The target was a histidine kinase from Chitinophagaceae, possibly a single domain of the protein. Its binding site centered on an acidic helix and the loop following it, flanked by a strand and a second helical region. The binder was a nanobody of 117 residues.

Target sequence: MINGPIVIIDDDKDDQEIYAEAIKAIGFTNDIHFFNGGKEALDYLNTTEEQPFILLSDINMPGMTGLELKKSIEDDPYLKAKGIPFVFISTNATKVSVRHAYALSVQGYFQKPDNMEEIKEMLQTLFSYWTRCKHINST

Starting nanobody: QWQLVESGGGLVQAGGSLRLSCTASGFTVSDFRMGWYRQTAGNEREWVAFIFRSGGARYADSVKGRFTISRDNAKNTVYLQMNSLKPEDTAVYYCAAVKDGPDPLSWGQGTPVTVSS

Modelled complex:
Amino acid sequence: MINGPIVIIDDDKDDQEIYAEAIKAIGFTNDIHFFNGGKEALDYLNTTEEQPFILLSDINMPGMTGLELKKSIEDDPYLKAKGIPFVFISTNATKVSVRHAYALSVQGYFQKPDNMEEIKEMLQTLFSYWTRCKHINST
Amino acid sequence: QWQLVESGGGLVQAGGSLRLSCTASGFTVSDFRMGWYRQTAGNEREWVAFIFRSGGARYADSVKGRFTISRDNAKNTVYLQMNSLKPEDTAVYYCAAVKDGPDPLSWGQGTPVTVSS
């Protein structure tokens, strides 16, 4: 198991609870940090000594969007150097939004599933991939 | 029982300097990530500077190069040296201690800083 918190940026409290439940159900015991928007997540990243395992972000959020959050990380040499996998989970992917995301070098972009079993499958696929990769916390 | 007491605030002309102090009692500052936040009326608190348990420091873009955070473990105190002050630095400055996770465990009462043009 790779250490470090799972960071989830999503302004919907029901989604937050569903993701927490799914992560526990697939056997991951990492701390989970929830943020309602990009600004709060960015403030955490700037003030933490923790090395997150992964960032999971919605795109469409009030205030700082997920794309703006990712751009802020890319533009800050300190935050960029942390090497945290960044993945979008979005309800309405468009070709434009997908192009923008990958231009910012995200590690993935998922359509947000609408049921618990698909959420578990998505998270299992994603976390298993990174568990097999070299990661800052596993090297 | 756990306390953070800020001091050093006041009125200063633009371009001037102030040194804020934050003294902890009931816990050891080197066991925590220690930080300064500031708040203007009608706005949320924003982080300004953090010093990590390792001694490394991070600064908000608006203060980089002008502010320096430091720690004196013997005095159980964290400092914020504020140079080249601007009117937009006017705020109440708060010290915070954070152990694990994103949320501070303890806040000070705040020390007001006013920078006149």

Every structure and every effect on binding described here was computed, and none was measured. Residues are numbered sequentially along each chain, without an antibody numbering scheme.

In the starting model, the nanobody's Arg33, Phe50, Phe52 and Arg53 gathered around the target's Thr47–Glu49 loop. Framework Trp47 lay against target Asp43, Asn46 and Thr47, Arg58 reached target Asn46, Asp76 and Tyr78, and Pro102 rested on target His33, Phe35 and Tyr44. Each variant was built from and compared with the reference, meaning the best design up to that point.

## Variant 1: positions 54 and 103

Changing serine 54 to aspartate and aspartate 103 to tyrosine gave a predicted gain, and this variant became the reference. In CDR2, position 54 lost its backbone hydrogen bond to target Glu49 and placed a negative charge beside it, although neighboring Arg53 now packed against that glutamate. In CDR3, Tyr103 hydrogen-bonded to the backbone of target Phe34, where the aspartate had made no lasting contact. The tyrosine looked the more helpful change, but the two were not tested separately.

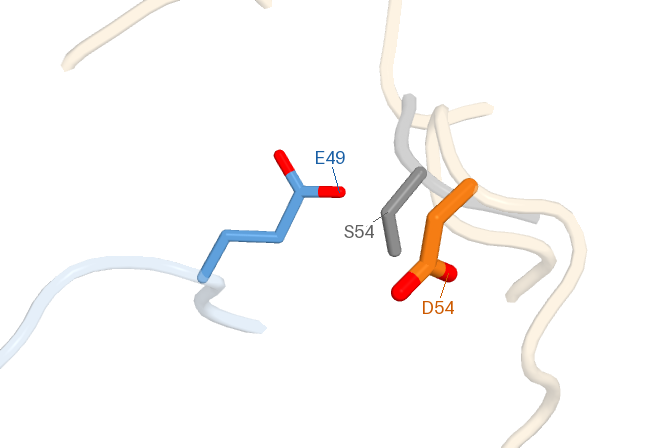
Serine 54 to aspartate beside target Glu49, with the old side chain in gray, the new one in orange and the target in blue. Each close-up shows one of several predicted models, with close polar atoms joined by dashes; only those that persist from model to model count as bonds in the text.

## Variant 2: positions 52 and 53

The calculation disfavored phenylalanine 52 to methionine combined with arginine 53 to serine, both in CDR2. Methionine still touched target Thr47 and Glu49 but no longer Thr48. Serine hydrogen-bonded to target Glu49, without the arginine's salt bridge or packing. Either thinner coverage of the loop or the missing charge pair could explain the loss.

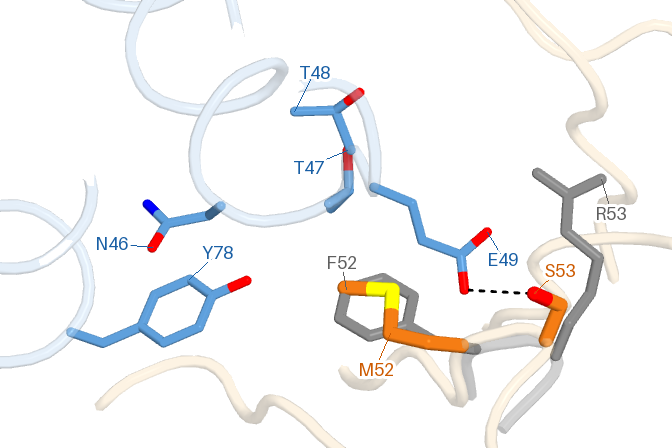
Phenylalanine 52 to methionine and arginine 53 to serine, with target Asn46 through Glu49 and Tyr78.

## Variant 3: positions 50 and 52

Phenylalanine 50 to asparagine, together with phenylalanine 52 to lysine, produced a large predicted loss. Both rings had rested on target Thr47, with Phe52 extending over Thr48 and Glu49. The variant could not be placed reliably on the target, so blaming lost aromatic packing remained an inference.

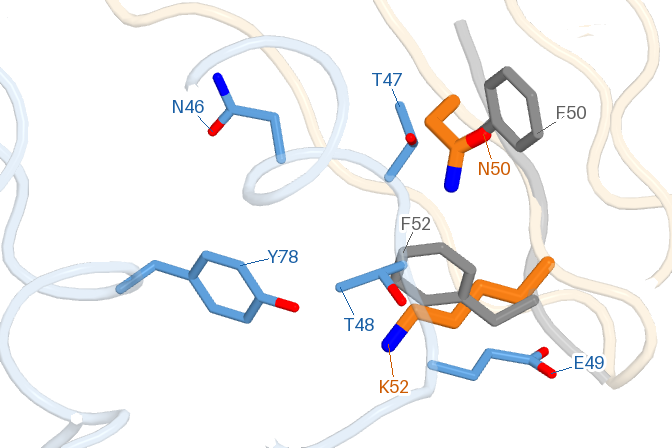
Phenylalanine 50 to asparagine and phenylalanine 52 to lysine, with target Asn46 through Glu49 and Tyr78.

## Variant 4: positions 29 and 105

Valine 29 to isoleucine in CDR1 and leucine 105 to aspartate in CDR3 were together expected to enhance affinity, and both were carried forward. Neither position held a steady contact with the target before or after, and the nanobody's Tyr103 lost its hydrogen bond to target Phe34. The contacts did not explain this gain.

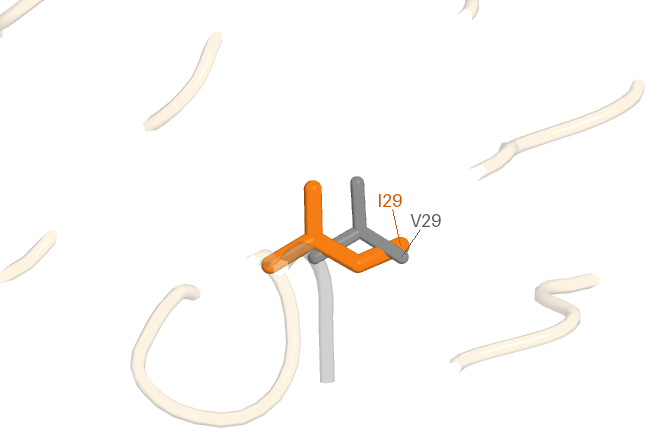
Valine 29 to isoleucine, with no target residue near enough to be drawn.

## Variant 5: positions 31 and 33

Aspartate 31 to asparagine with arginine 33 to histidine, both in CDR1, was strongly disfavored by the calculation. Position 31 made no stable contact in either form. Arg33 had hydrogen-bonded to the backbone of target Thr47 and lain along Thr48 and Glu49, whereas histidine touched only Glu49. The nanobody's Arg53 also lost its salt bridge, backbone hydrogen bond and packing with that glutamate, suggesting that the disturbance spread to CDR2.

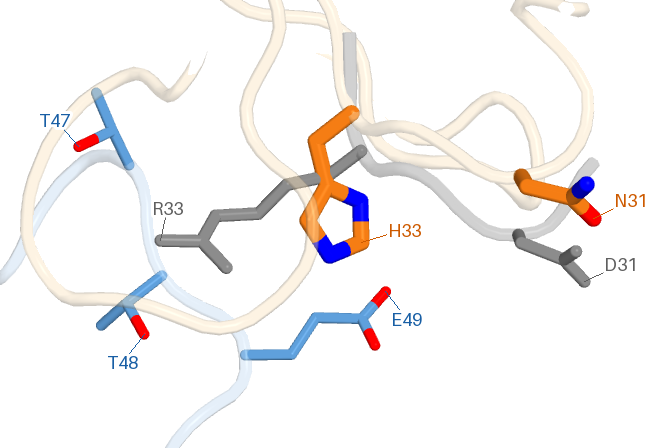
Aspartate 31 to asparagine and arginine 33 to histidine, with target Thr47, Thr48 and Glu49.

## Variant 6: positions 52 and 58

A large predicted loss followed the change of phenylalanine 52 to aspartate and arginine 58 to leucine. In the reference, Arg58 of CDR2 formed a hydrogen bond with target Asn46 and a salt bridge with Asp76 while leaning on Tyr78. No dependable binding arrangement emerged for the variant. Leucine could supply neither polar interaction, and aspartate plausibly brought repulsion where the ring had covered target Glu49.

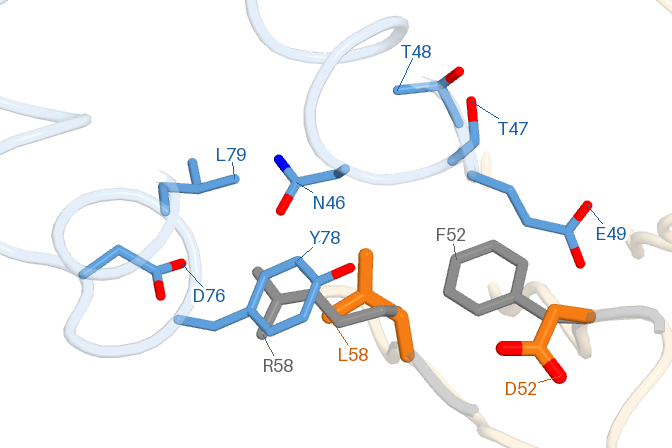
Phenylalanine 52 to aspartate and arginine 58 to leucine, laid onto the reference pose, with target Asn46 through Glu49, Asp76, Tyr78 and Leu79.

## Variant 7: positions 33 and 100

Arginine 33 to histidine, now paired with aspartate 100 to glycine in CDR3, was expected to reduce affinity. Histidine again touched only target Glu49, and the nanobody's Arg53 lost its backbone hydrogen bond and packing there. Gly100 grazed target Glu50, where the aspartate had no steady partner. Arg53 kept its salt bridge this time, which may explain the milder loss than in variant 5. In both variants, Tyr103 regained its bond to target Phe34.

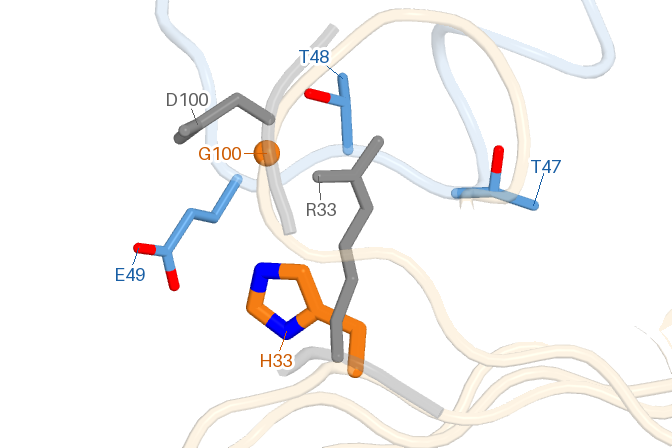
Arginine 33 to histidine and aspartate 100 to glycine, with target Thr47, Thr48 and Glu49.

## Variant 8: position 58

On its own, arginine 58 to leucine was strongly disfavored by the calculation. The arginine's links to target Asn46, Asp76 and Tyr78 gave way to a complex too uncertain to interpret. Hydrophobic bulk apparently could not replace a long, charged hydrogen-bond donor.

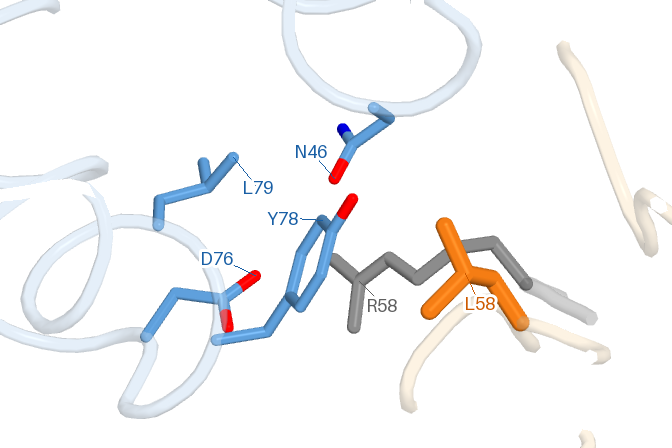
Arginine 58 to leucine, with target Asn46, Asp76, Tyr78 and Leu79.

## Variant 9: position 58

Arginine 58 to glycine brought a large predicted loss. No side chain remained to reach target Asn46, Asp76 or Tyr78, and the nanobody's placement was again unreliable. Taken with the leucine result, this pointed to a need for the arginine's own interactions more than to a clash peculiar to leucine.

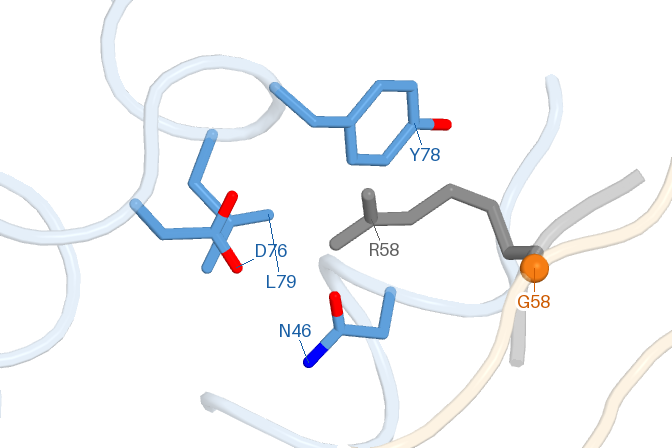
Arginine 58 to glycine, with target Asn46, Asp76, Tyr78 and Leu79.

## Variant 10: position 52

Phenylalanine 52 to leucine was expected to reduce affinity sharply. The ring had spanned target Thr47, Thr48 and Glu49, and the variant yielded no trustworthy complex. A flat aromatic face probably suited this loop better than a branched aliphatic group, although both are hydrophobic.

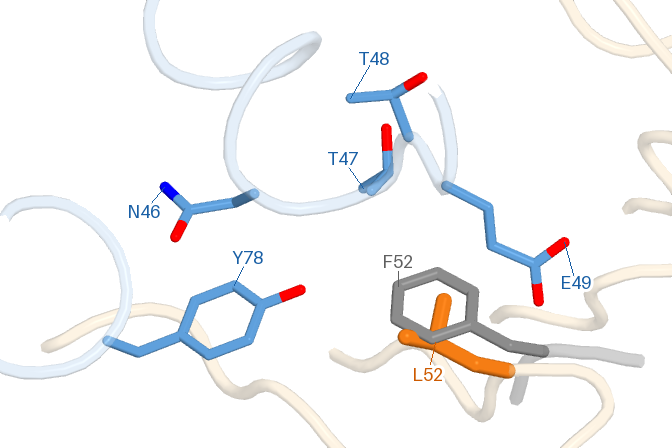
Phenylalanine 52 to leucine, with target Asn46 through Glu49 and Tyr78.

## Variant 11: positions 50 and 52

Changing phenylalanine 50 to histidine and phenylalanine 52 to asparagine led to a predicted loss. The nanobody shifted, with His50 still against target Thr47 and now hydrogen-bonded to its backbone. Asn52 only brushed target Glu49, with which Arg53 lost its packing and backbone hydrogen bond. Arg58 and Tyr103 gained bonds to the backbones of target Asn46 and Phe34, respectively, but these seemingly did not repay the lost coverage of the loop.

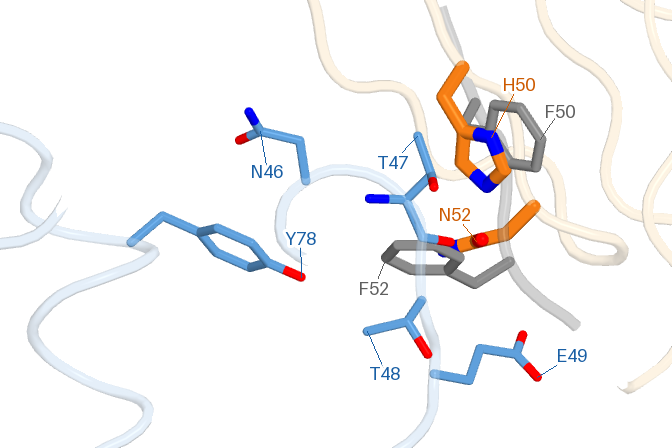
Phenylalanine 50 to histidine and phenylalanine 52 to asparagine, with target Asn46 through Glu49 and Tyr78.

## Variant 12: positions 52 and 102

The combination of phenylalanine 52 to asparagine and proline 102 to phenylalanine was heavily disfavored by the calculation. In the reference, Phe52 covered the target loop while Pro102 sat against target His33 and Tyr44. The variant had no reliable pose. A bulky ring may have fitted the proline's place poorly, but its effect could not be separated from that of losing Phe52.

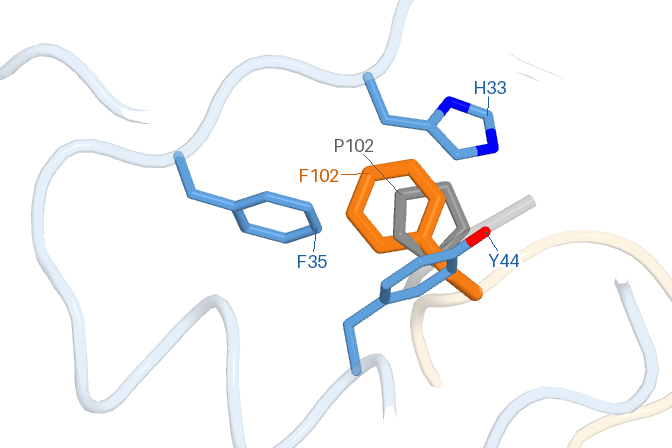
Proline 102 to phenylalanine, with target His33, Phe35 and Tyr44.

## Variant 13: position 101

Glycine 101 to tyrosine in CDR3 caused a large predicted loss. Glycine had lightly touched target Glu50, whereas tyrosine found no stable partner, and Arg53 stopped packing against target Glu49. These small differences hardly explained the size of the loss. CDR3 may have needed a backbone shape that glycine adopts more easily.

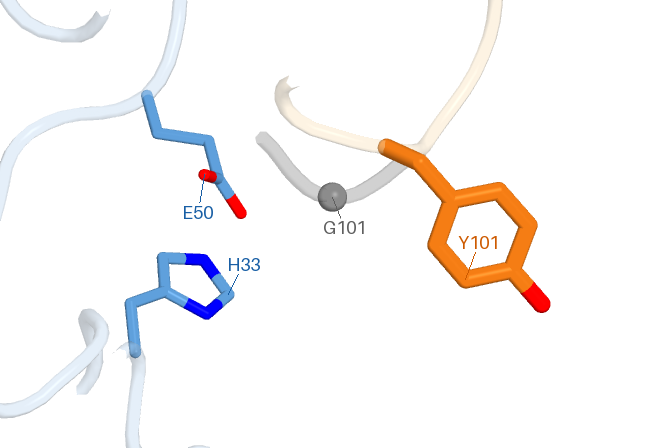
Glycine 101 to tyrosine, with target His33 and Glu50.

## Variant 14: position 33

Arginine 33 to glycine was favored by the calculation and entered the reference. Position 33 gave up all its contacts with the target loop, Phe52 came away from target Thr47 and Thr48, and Pro102 left target Tyr44. Tyr103 recovered its bond to target Phe34, while Asp100 approached the like charge of target Glu50. The contacts offered no clear reason for the gain. Unlike the histidine variants, however, this one preserved Arg53's backbone hydrogen bond to target Glu49, suggesting that histidine had interfered where no side chain was required.

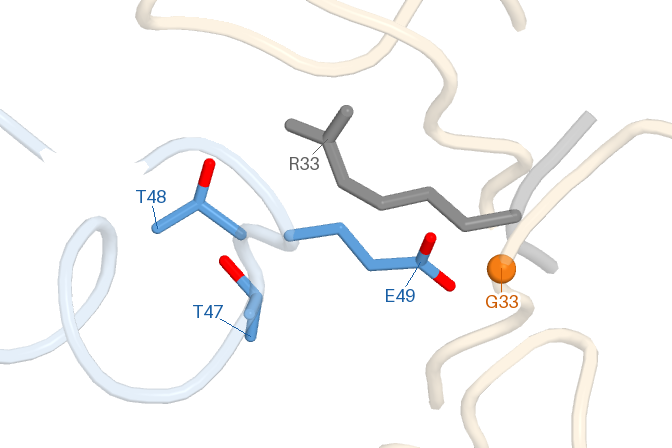
Arginine 33 to glycine, with target Thr47, Thr48 and Glu49.

## Variant 15: positions 52 and 53

Phenylalanine 52 to glutamine with arginine 53 to alanine was expected to reduce affinity. Phe52 had by now settled against target Glu49 and Tyr78; glutamine kept the first contact and hydrogen-bonded to the tyrosine. Alanine retained the backbone bond to target Glu49 but lost the salt bridge, and Tyr103 released target Phe34. New contacts from Gly33 to target Glu49 and from Phe50 to target Thr48 apparently did not compensate.

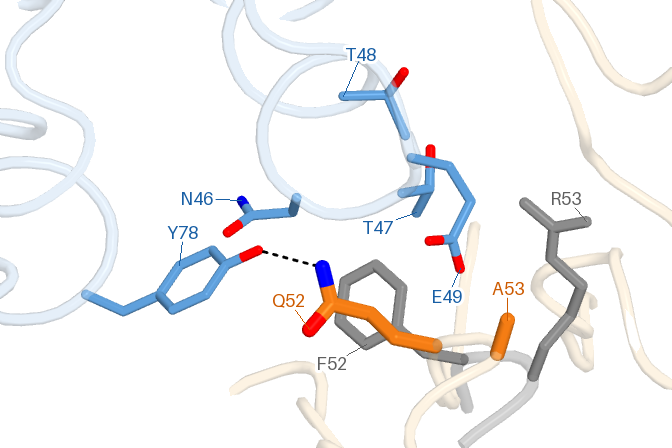
Phenylalanine 52 to glutamine and arginine 53 to alanine, with target Asn46 through Glu49 and Tyr78.

## The resulting design and the target's preferences

Variant 14 was the best design overall, a large predicted gain over the start. It carried valine 29 to isoleucine, arginine 33 to glycine, serine 54 to aspartate, aspartate 103 to tyrosine and leucine 105 to aspartate.

Final nanobody: QWQLVESGGGLVQAGGSLRLSCTASGFTISDFGMGWYRQTAGNEREWVAFIFRDGGARYADSVKGRFTISRDNAKNTVYLQMNSLKPEDTAVYYCAAVKDGPYPDSWGQGTPVTVSS

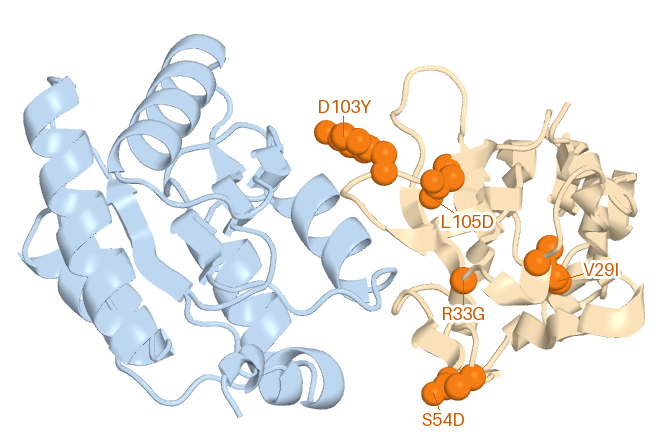
The final complex, with the target in pale blue, the nanobody in pale orange and the side chains that differ from the start as orange spheres.

The predictions favored an interface built on the arginines and aromatic rings of CDR2. Single changes gave the firmest support to Arg58, facing target Asn46, Asp76 and Tyr78, and to Phe52, beside target Glu49. Support for Arg53, paired with target Glu49, and Phe50, on target Thr47, came only from combined changes. Framework Trp47 stayed against the target helix and was never varied.

Elsewhere, the calculations preferred glycine at nanobody positions 33 and 101. The best model also had Pro102 and Tyr103 along the target's His33–Phe35 strand, though neither was tested alone. The predictions argued against histidine at 33, tyrosine at 101, nonaromatic replacements at 52, and giving up the arginines that met target Glu49 and Asp76.